# Substitutions in a minibinder against an aspartate/glutamate racemase family protein

The target was an aspartate/glutamate racemase family protein from Bacillota.

Target sequence: MNIRGGRTFYGQDIGILMMDTKFPRIPGDPGNAVTFDFPVCYKVVRDVFHGDRIPRDADGILLKAFCKAARELEKDGCRAITTCCGFLAGFQRELADAVDIPVFTTTLTLIPMIASMIGRKKQIGIFSERAQFMTDSLFEKSGWSSRDYNICVSDLPEQSEFNELIIYNHESGDPDKIRESIRQMTKEHMEKYPDTGAIVLECQNFAPFGDVIAKESGVPVFGLNQLIAFIEASLNYRKYDV

Starting binder sequence: SEEIREFAYELVMEYLENNDNLDDDDRYAAGIFLLEMIVFFPDATREELREYFERQVEFYRRVKERRRR

Structure prediction before any mutation:
Amino acid sequence: MNIRGGRTFYGQDIGILMMDTKFPRIPGDPGNAVTFDFPVCYKVVRDVFHGDRIPRDADGILLKAFCKAARELEKDGCRAITTCCGFLAGFQRELADAVDIPVFTTTLTLIPMIASMIGRKKQIGIFSERAQFMTDSLFEKSGWSSRDYNICVSDLPEQSEFNELIIYNHESGDPDKIRESIRQMTKEHMEKYPDTGAIVLECQNFAPFGDVIAKESGVPVFGLNQLIAFIEASLNYRKYDV
Amino acid sequence: SEEIREFAYELVMEYLENNDNLDDDDRYAAGIFLLEMIVFFPDATREELREYFERQVEFYRRVKERRRR
């Protein structure tokens, strides 16, 4: 059989769109390649806020840059595209329209599926770095309405080590403080919402501490890494010998 | 919603113009706050946007000052 070319590099099916951030991403974060036991391809969108100016149509310019990056990932052979950028949840439809391969911008799209998998009286917990972002407008862009599902949201204190690191883009932080903050958030969530039957990690930077969330809550935890692995598996069916 | 989007931009530009010593990290943060207002609060009132933006700038500057120590 012949080997065949036609591209510059090979072997990755999942493309990941990235903002140009400086905060650390440890193993378990989707922005750290060692998190995955399959190849991924990152594309960093740079220069949106470079220099002294923020353009008047910054969101339009940002969207165009990410659509271009998505088309580059598709051209380079990616078969599905995701992102670590929470802002792109607001542009799910536009990004999906820009390419011919599947795009998934947020774990919030999992809510209807998870609701069908747990008891109807149970709640789905949404963990975000800032609960105020978990609005009906965002949920509707993710394909569902809060009127139709029993959800509850938890976040971290604004002065937590996590929020200072991720939200304010600091280059160093204390992972033990972050781990303990996330454990405490999870404990408080389960005390306030004891009927939580599953947890969705809207903020993907919680993923390195997902073991703490799973242990403290005792329920399934669905982050972007779970969705990425699910999509990757659906693209790479193994041949079984008969 | 276009009117509110334009107000978010005006808030950010007023901040950038009224503060002479902003570094690249400060400008990046301001851009992020703009995107947050546009993406997460498209139906907010002007007062709600101003309160959000002013609180985020205050928190950002406090955190930045503390971590320089």
């Amino acid at each position: 059989m012949n080997i065949r070319g036609g591209r510059t590099f090979y072997g990755q099916d999942i493309g990941i769109l990235m903002m140009d951030t400086k905060f650390p991403r440890i193993p378990g974060d989707p922005g750290n390649a060692v998190t995955f036991d399959f190849p991924v391809c990152y594309k960093v969108v740079r220069d949106v806020f470079h220099g002294d100016r923020i353009p008047r149509d910054a969101d339009g310019i940002l969207l165009k840059a990410f659509c271009k990056a998505a088309r580059e990932l598709e051209k380079d052979g990616c078969r599905a595209i995701t992102t670590c950028c929470g802002f792109l949840a607001g542009f799910q439809r536009e990004l999906a329209d820009a390419v011919d391969i599947p795009v998934f911008t947020t774990t919030l799209t999992l809510i209807p599926m998870i609701a069908s998998m747990i008891g109807r009286k149970k709640q789905i917990g949404i963990f975000s770095e800032r609960a105020q972002f978990m609005t009906d407008s965002l949920f509707e862009k993710s394909g569902w309405s809060s009127r139709d599902y029993n959800i509850c949201v938890s976040d971290l204190p604004e002065q937590s080590e996590f929020n200072e690191l991720i939200i304010y883009n600091h280059e160093s932080g204390d992972p033990d403080k972050i781990r303990e903050s996330i454990r405490q958030m999870t404990k408080e969530h389960m005390e306030k919402y004891p009927d939580t039957g599953a947890i969705v990690l809207e903020c993907q930077n919680f993923a390195p501490f997902g073991d703490v969330i799973a242990k403290e809550s005792g329920v399934p935890v669905f982050g972007l890494n779970q969705l990425i692995a699910f999509i990757e598996a659906s693209l790479n069916y193994r041949k079984y010998d008969v | 919603s276009e009117e509110i989007r334009e107000f978010a931009y005006e808030l950010v530009m007023e901040y950038l113009e009224n503060n002479d010593n902003l570094d690249d990290d400060d400008r990046y943060a301001a851009g992020i706050f703009l995107l947050e207002m546009i993406v997460f609060f498209p139906d907010a009132t002007r007062e709600e946007l101003r309160e959000y933006f002013e609180r985020q700038v205050e928190f950002y500057r406090r955190v930045k000052e503390r971590r320089r120590r």

All structures and binding effects below are computed predictions that only experiments could confirm.

## Candidate 1: F59L

The substitution F59L left predicted binding essentially unchanged. In the binder's third helix, Phe59 had rested against target Glu158, and leucine reached both Glu158 and Gln159. Elsewhere, binder Arg67 gained a hydrogen bond to target His170, while binder Phe33 left target Tyr168 and binder Tyr52 lost its hydrogen bond to target Arg130. The aromatic ring appeared dispensable, but the starting design was retained.

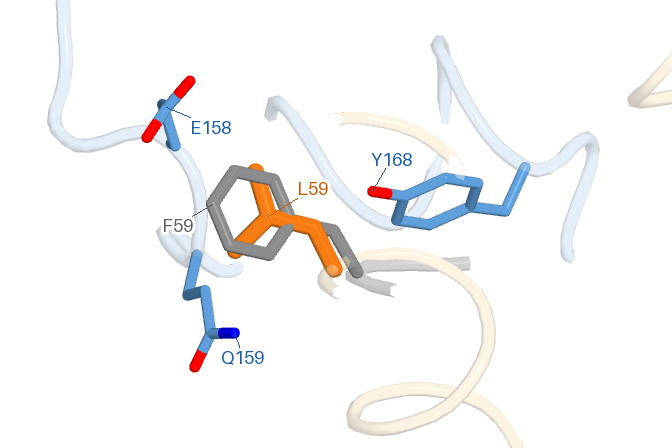
F59L beside target Glu158, Gln159 and Tyr168, with the old side chain in gray, the new one in orange and target residues in blue. Only one of the repeated predictions is pictured each time, with dashes for its possible hydrogen bonds; only those that persist from model to model count as bonds in the text.

## Candidate 2: R27K

With R27K, the modelled interface was about as good as the starting one. Arg27, in the binder's second helix, had touched target Asp52 and hydrogen-bonded to the backbone of Gly51. Lysine formed a salt bridge with Asp52 instead. One polar interaction seemingly compensated for another, and the substitution was not kept.

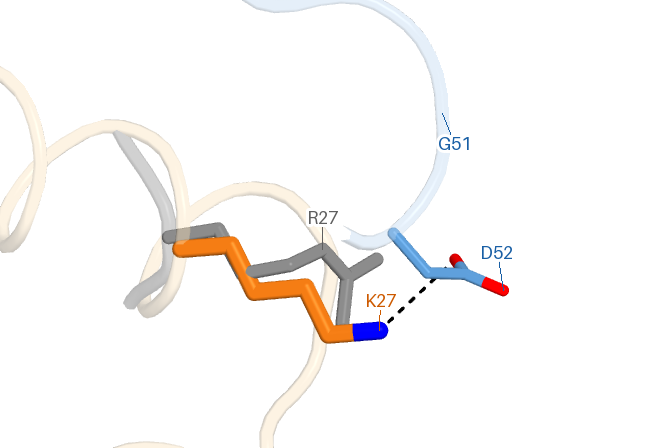
R27K with target Gly51 and Asp52.

## Candidate 3: F59N

F59N brought neither a clear predicted gain nor a loss. Asparagine replaced the ring's contact with target Glu158 by a hydrogen bond. Binder Arg67 again bonded to target His170, but the links from binder Phe33 to target Tyr168 and from binder Gln56 to target Arg130 disappeared. Position 59 appeared to tolerate polar and nonpolar side chains alike, and phenylalanine stayed.

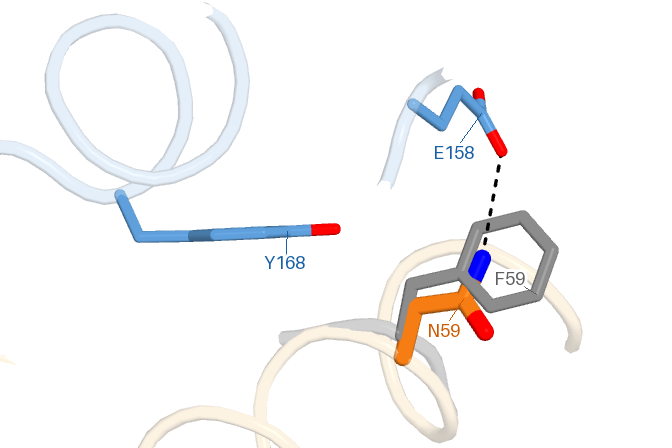
F59N near target Glu158 and Tyr168.

## Candidate 4: R5E+F40D

R5E+F40D was predicted to weaken binding greatly. In the starting design, Arg5 of the binder's first helix formed a salt bridge with target Asp59, and Phe40 of its second helix lay among target Phe87, Phe133 and Leu138. The candidate could not be placed reliably on the target, so its contacts were unknown. Repulsion from Asp59 and the cost of burying a carboxylate in a hydrophobic patch were both plausible causes, but their effects could not be separated.

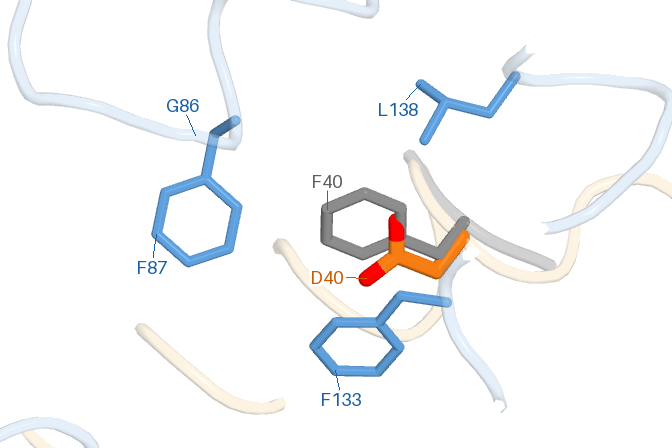
F40D, overlaid on the earlier design's pose, with target Gly86, Phe87, Phe133 and Leu138.

## Candidate 5: F41S

With F41S, the modelled interface deteriorated. Phe41, in the loop after the binder's second helix, had covered target Gln132 and Phe133, whereas serine made no lasting contact. This single substitution suggested that the position needed enough nonpolar bulk to reach the target.

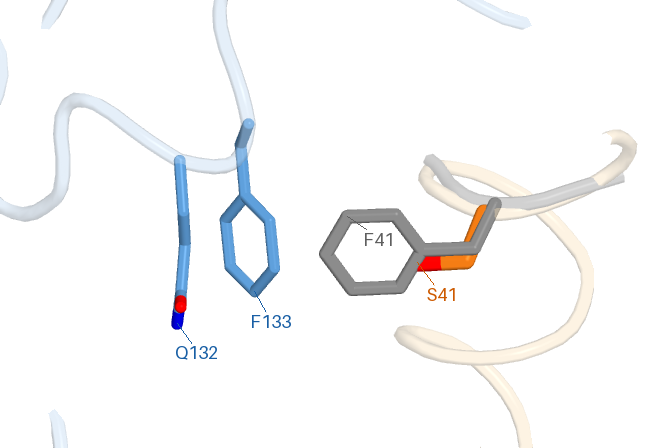
F41S beside target Gln132 and Phe133.

## Candidate 6: R5V+F41G

R5V+F41G produced a large predicted loss, and no dependable bound arrangement emerged. Valine could not reproduce the salt bridge from binder Arg5 to target Asp59, and glycine had no side chain to offer target Gln132 and Phe133. Glycine may also have loosened the binder's loop. The loss exceeded that of F41S, but either substitution could have made the difference.

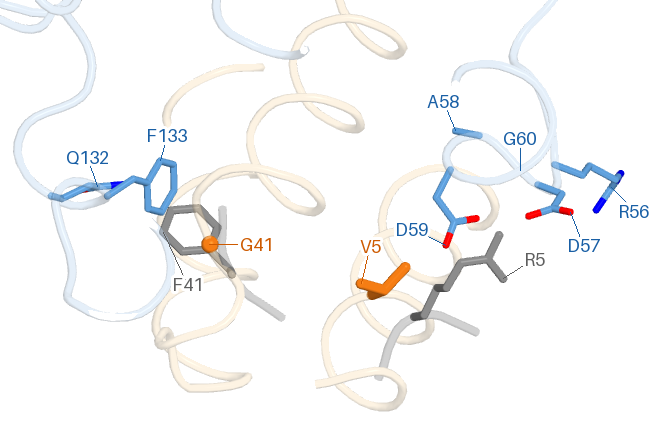
R5V+F41G with target residues including Asp59, Gln132 and Phe133.

## Candidate 7: F59K+Y60I+R66H

Together, F59K+Y60I+R66H were predicted to weaken binding. All lay in the binder's third helix. Lys59 added a salt bridge to target Glu158, and Ile60 preserved the contact with target Tyr168, but His66 gave up arginine's salt bridge to target Glu164. Binder Phe33 also left Tyr168, although binder Tyr9 and Arg67 gained hydrogen bonds. Histidine, shorter and mostly neutral, may have been a poor partner for Glu164, but it was never tested alone.

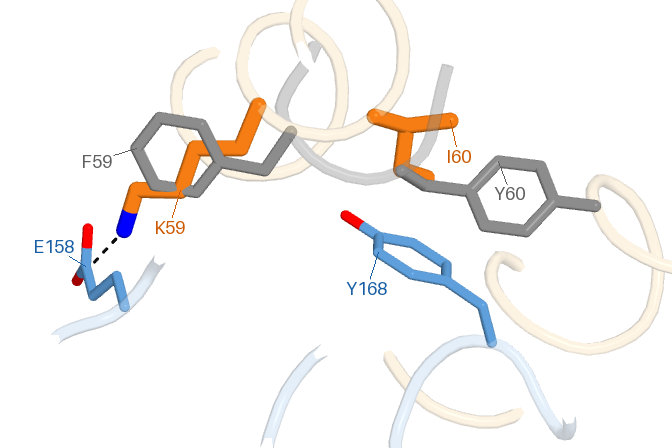
F59K+Y60I with target Glu158 and Tyr168.

## Candidate 8: V12M+L35R

V12M+L35R gave a predicted loss. In the binder's first helix, Met12 settled against target Ile54, which valine had only grazed. In the second, Arg35 retained leucine's contacts with target Phe49, Leu62 and Phe87 but lost the one with Asp59, despite their opposite charges. Binder Val39 also parted from target Phe91. Placing a charge among hydrophobic residues probably outweighed any benefit from methionine or from new hydrogen bonds at binder Tyr9 and Arg67.

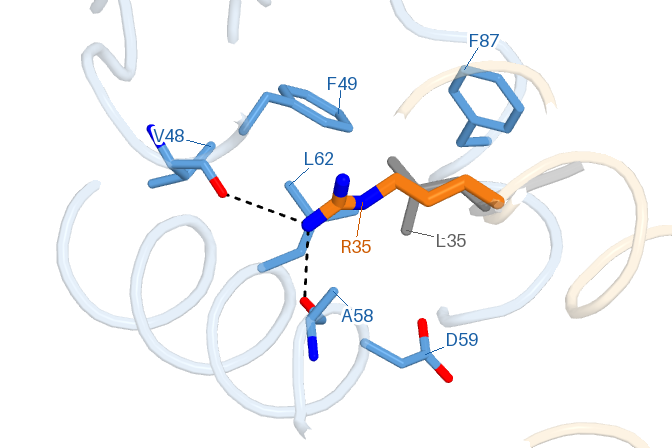
L35R among target Phe49, Asp59, Leu62 and Phe87.

## Candidate 9: E6D+I32T+F40W

The combination E6D+I32T+F40W made the modelled interface deteriorate. Binder Asp6 kept the salt bridge to target Arg56, and binder Glu2 joined it. Thr32 lost isoleucine's faint contact with target Met19 and Phe49, and binder Tyr28 also left Phe49. Trp40 still met target Phe87 and Phe133 but exchanged Leu138 for Gly86. The larger ring may have fitted less well, or polar threonine may have suited its nonpolar surroundings poorly. The starting sequence remained the best design so far.

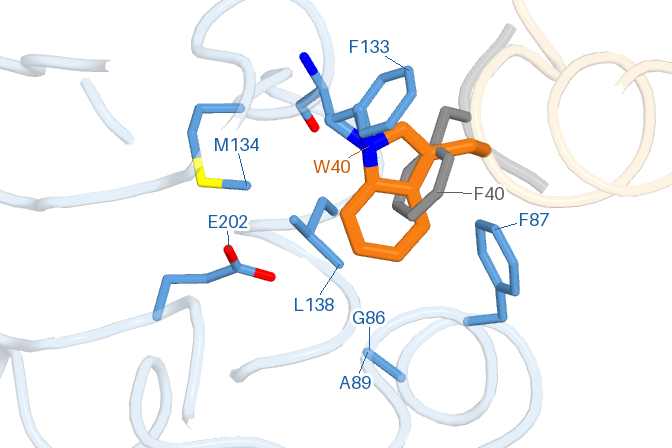
F40W with target residues including Gly86, Phe87, Phe133 and Leu138.

## Candidate 10: Q56M

Q56M made no appreciable difference to predicted binding. Gln56, in the binder's third helix, had hydrogen-bonded to target Arg130, while methionine leaned against target Tyr168. Nonpolar contact apparently made up for the missing bond, and the substitution was not carried forward.

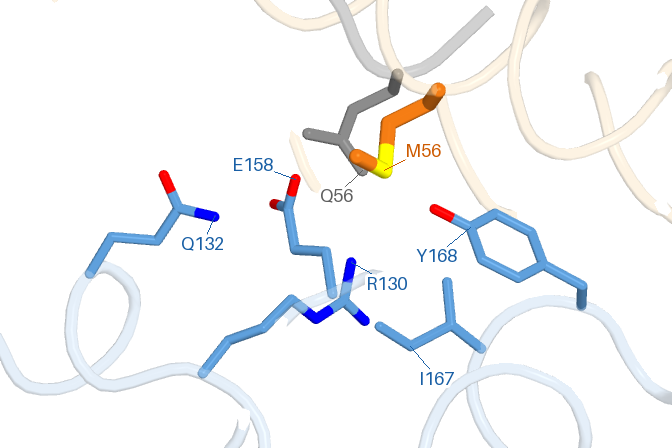
Q56M amid target residues including Arg130 and Tyr168.

## Candidate 11: R27Y+Y28W+V39I

R27Y+Y28W+V39I was predicted to strengthen binding. All were in the binder's second helix. Tyr27 stayed against target Asp52 without arginine's hydrogen bond to Gly51. Trp28 kept the contact with target Phe49 and extended to Met19 and Asp20. Ile39 met target Asp59 and Phe87, where valine had met Phe91. Binder Leu34 also reached target Ala58, and binder Gln56 hydrogen-bonded to target Glu158.

Larger hydrophobic side chains plausibly covered the surface more fully, although no single substitution could be credited. This candidate became the best design so far.

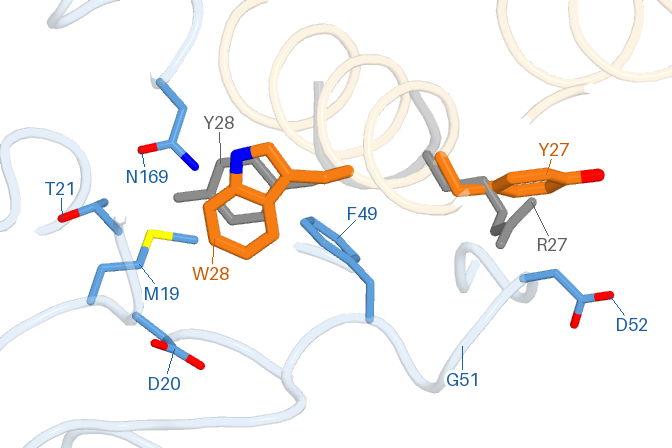
R27Y+Y28W with target residues including Met19, Asp20, Phe49 and Asp52.

## Candidate 12: G31H

Adding G31H improved the modelled interface over Candidate 11. Gly31, in the binder's second helix, had scarcely reached target Phe49 and Ile54. Histidine lay against both and against Pro55, suggesting that its ring filled a vacant space. Replacing glycine may also have steadied the helix. Among other shifts, binder Ile32 met target Phe49 and binder Tyr60 and Arg62 gained hydrogen bonds, while binder Arg67 lost its salt bridge to target Glu161. His31 was carried forward.

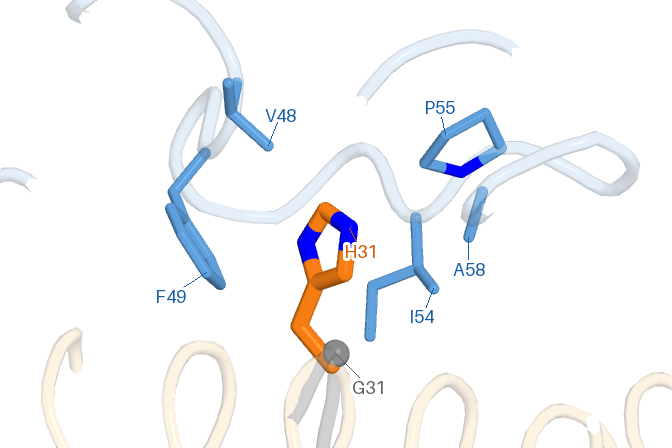
G31H beside target Phe49, Ile54 and Pro55.

## Candidate 13: I38L+F41M

I38L+F41M yielded a predicted gain over Candidate 12. Leu38, in the binder's second helix, touched target Asp59 as isoleucine had. In the loop, Met41 held on to target Phe133 but not Gln132, and binder Arg62 lost its hydrogen bond to target Gln159. These contacts did not explain the gain. Set beside F41S, the result suggested that position 41 needed nonpolar reach but not necessarily a ring. Both substitutions were kept.

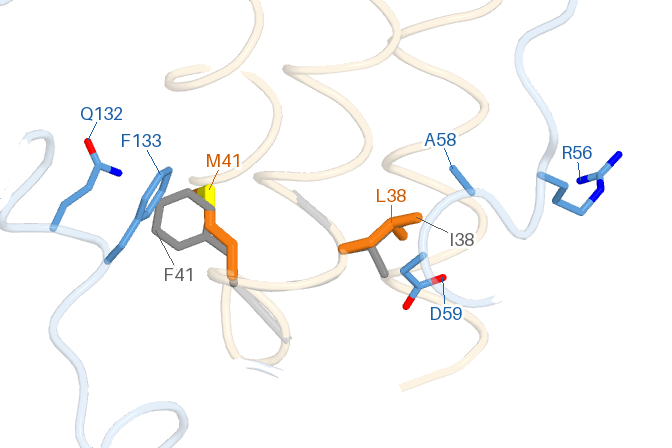
I38L+F41M with target residues including Asp59, Gln132 and Phe133.

## Candidate 14: V63S

After V63S, predicted binding stayed about level with the best design so far. In the binder's third helix, serine preserved valine's contacts with target Glu164 and Tyr168 and added hydrogen bonds to Glu164 and His170. Binder Arg67 regained its salt bridge to target Glu161. The new polar bonds may only have repaid the cost of displacing water, and valine was retained.

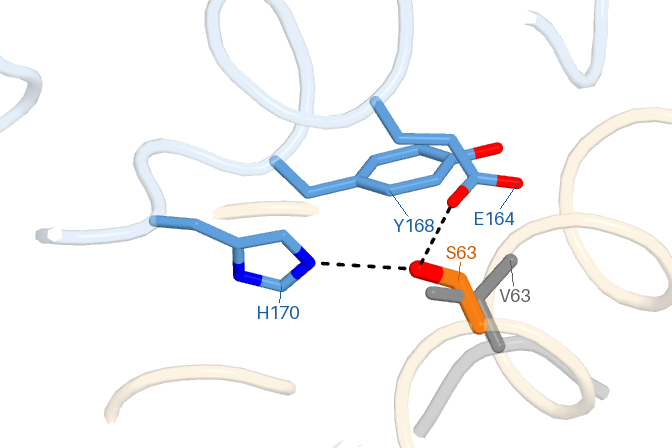
V63S near target Glu164, Tyr168 and His170.

## Candidate 15: E6W+Y52T

E6W+Y52T led to a predicted loss against the best design so far. In the binder's first helix, Trp6 lay against target Arg56 but could not replace glutamate's salt bridge. In the third, Tyr52 had hydrogen-bonded to target Arg130 and nestled against it, Gln132 and Phe133, whereas the short threonine merely brushed Gln132. Target Tyr168 gained contact with binder Phe59 but lost a backbone hydrogen bond with binder Tyr60. Either substitution could have been responsible, and neither was kept.

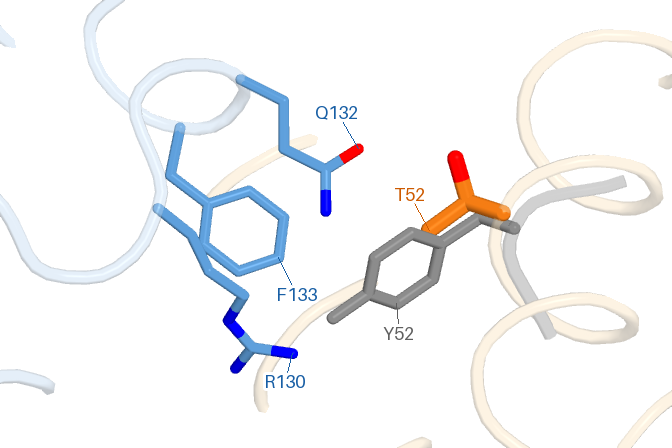
Y52T with target Arg130, Gln132 and Phe133.

## The final design and what this target wants

The best design overall was Candidate 13, carrying R27Y+Y28W+G31H+I38L+V39I+F41M. Its interface was modelled with confidence, and it was predicted to bind far better than the starting design.

Final binder sequence: SEEIREFAYELVMEYLENNDNLDDDDYWAAHIFLLEMLIFMPDATREELREYFERQVEFYRRVKERRRR

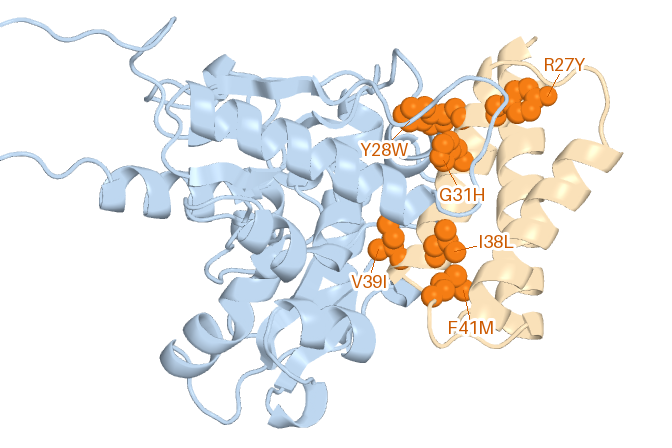
The final complex, with the target in pale blue, the binder in pale orange and side chains that differ from the start as orange spheres.

The predictions favored a largely hydrophobic second helix and adjoining loop. Binder Leu35, Ile39 and Phe40 gathered around target Phe87, with Leu38 nearby and a sizeable nonpolar residue at position 41 against target Phe133. They also favored rings at binder positions 27, 28 and 31, along the target loop from Phe49 to Ile54, although only His31 was shown to help on its own.

Around this core, the favored designs retained polar partners: binder Arg5 for target Asp59, Glu6 for target Arg56, Glu36 and Tyr52 for target Arg130, and Arg66 for target Glu164. None of these was tested singly. Binder positions 56, 59 and 63 accepted both polar and nonpolar residues, and extra hydrogen bonds at 59 and 63 brought no predicted gain.

The predictions disfavored a small residue at position 41. They also went against combinations that put a charge at position 35 or 40, paired Trp40 with Thr32 and Asp6, shortened Tyr52, or removed the salt bridges of Arg5, Glu6 or Arg66.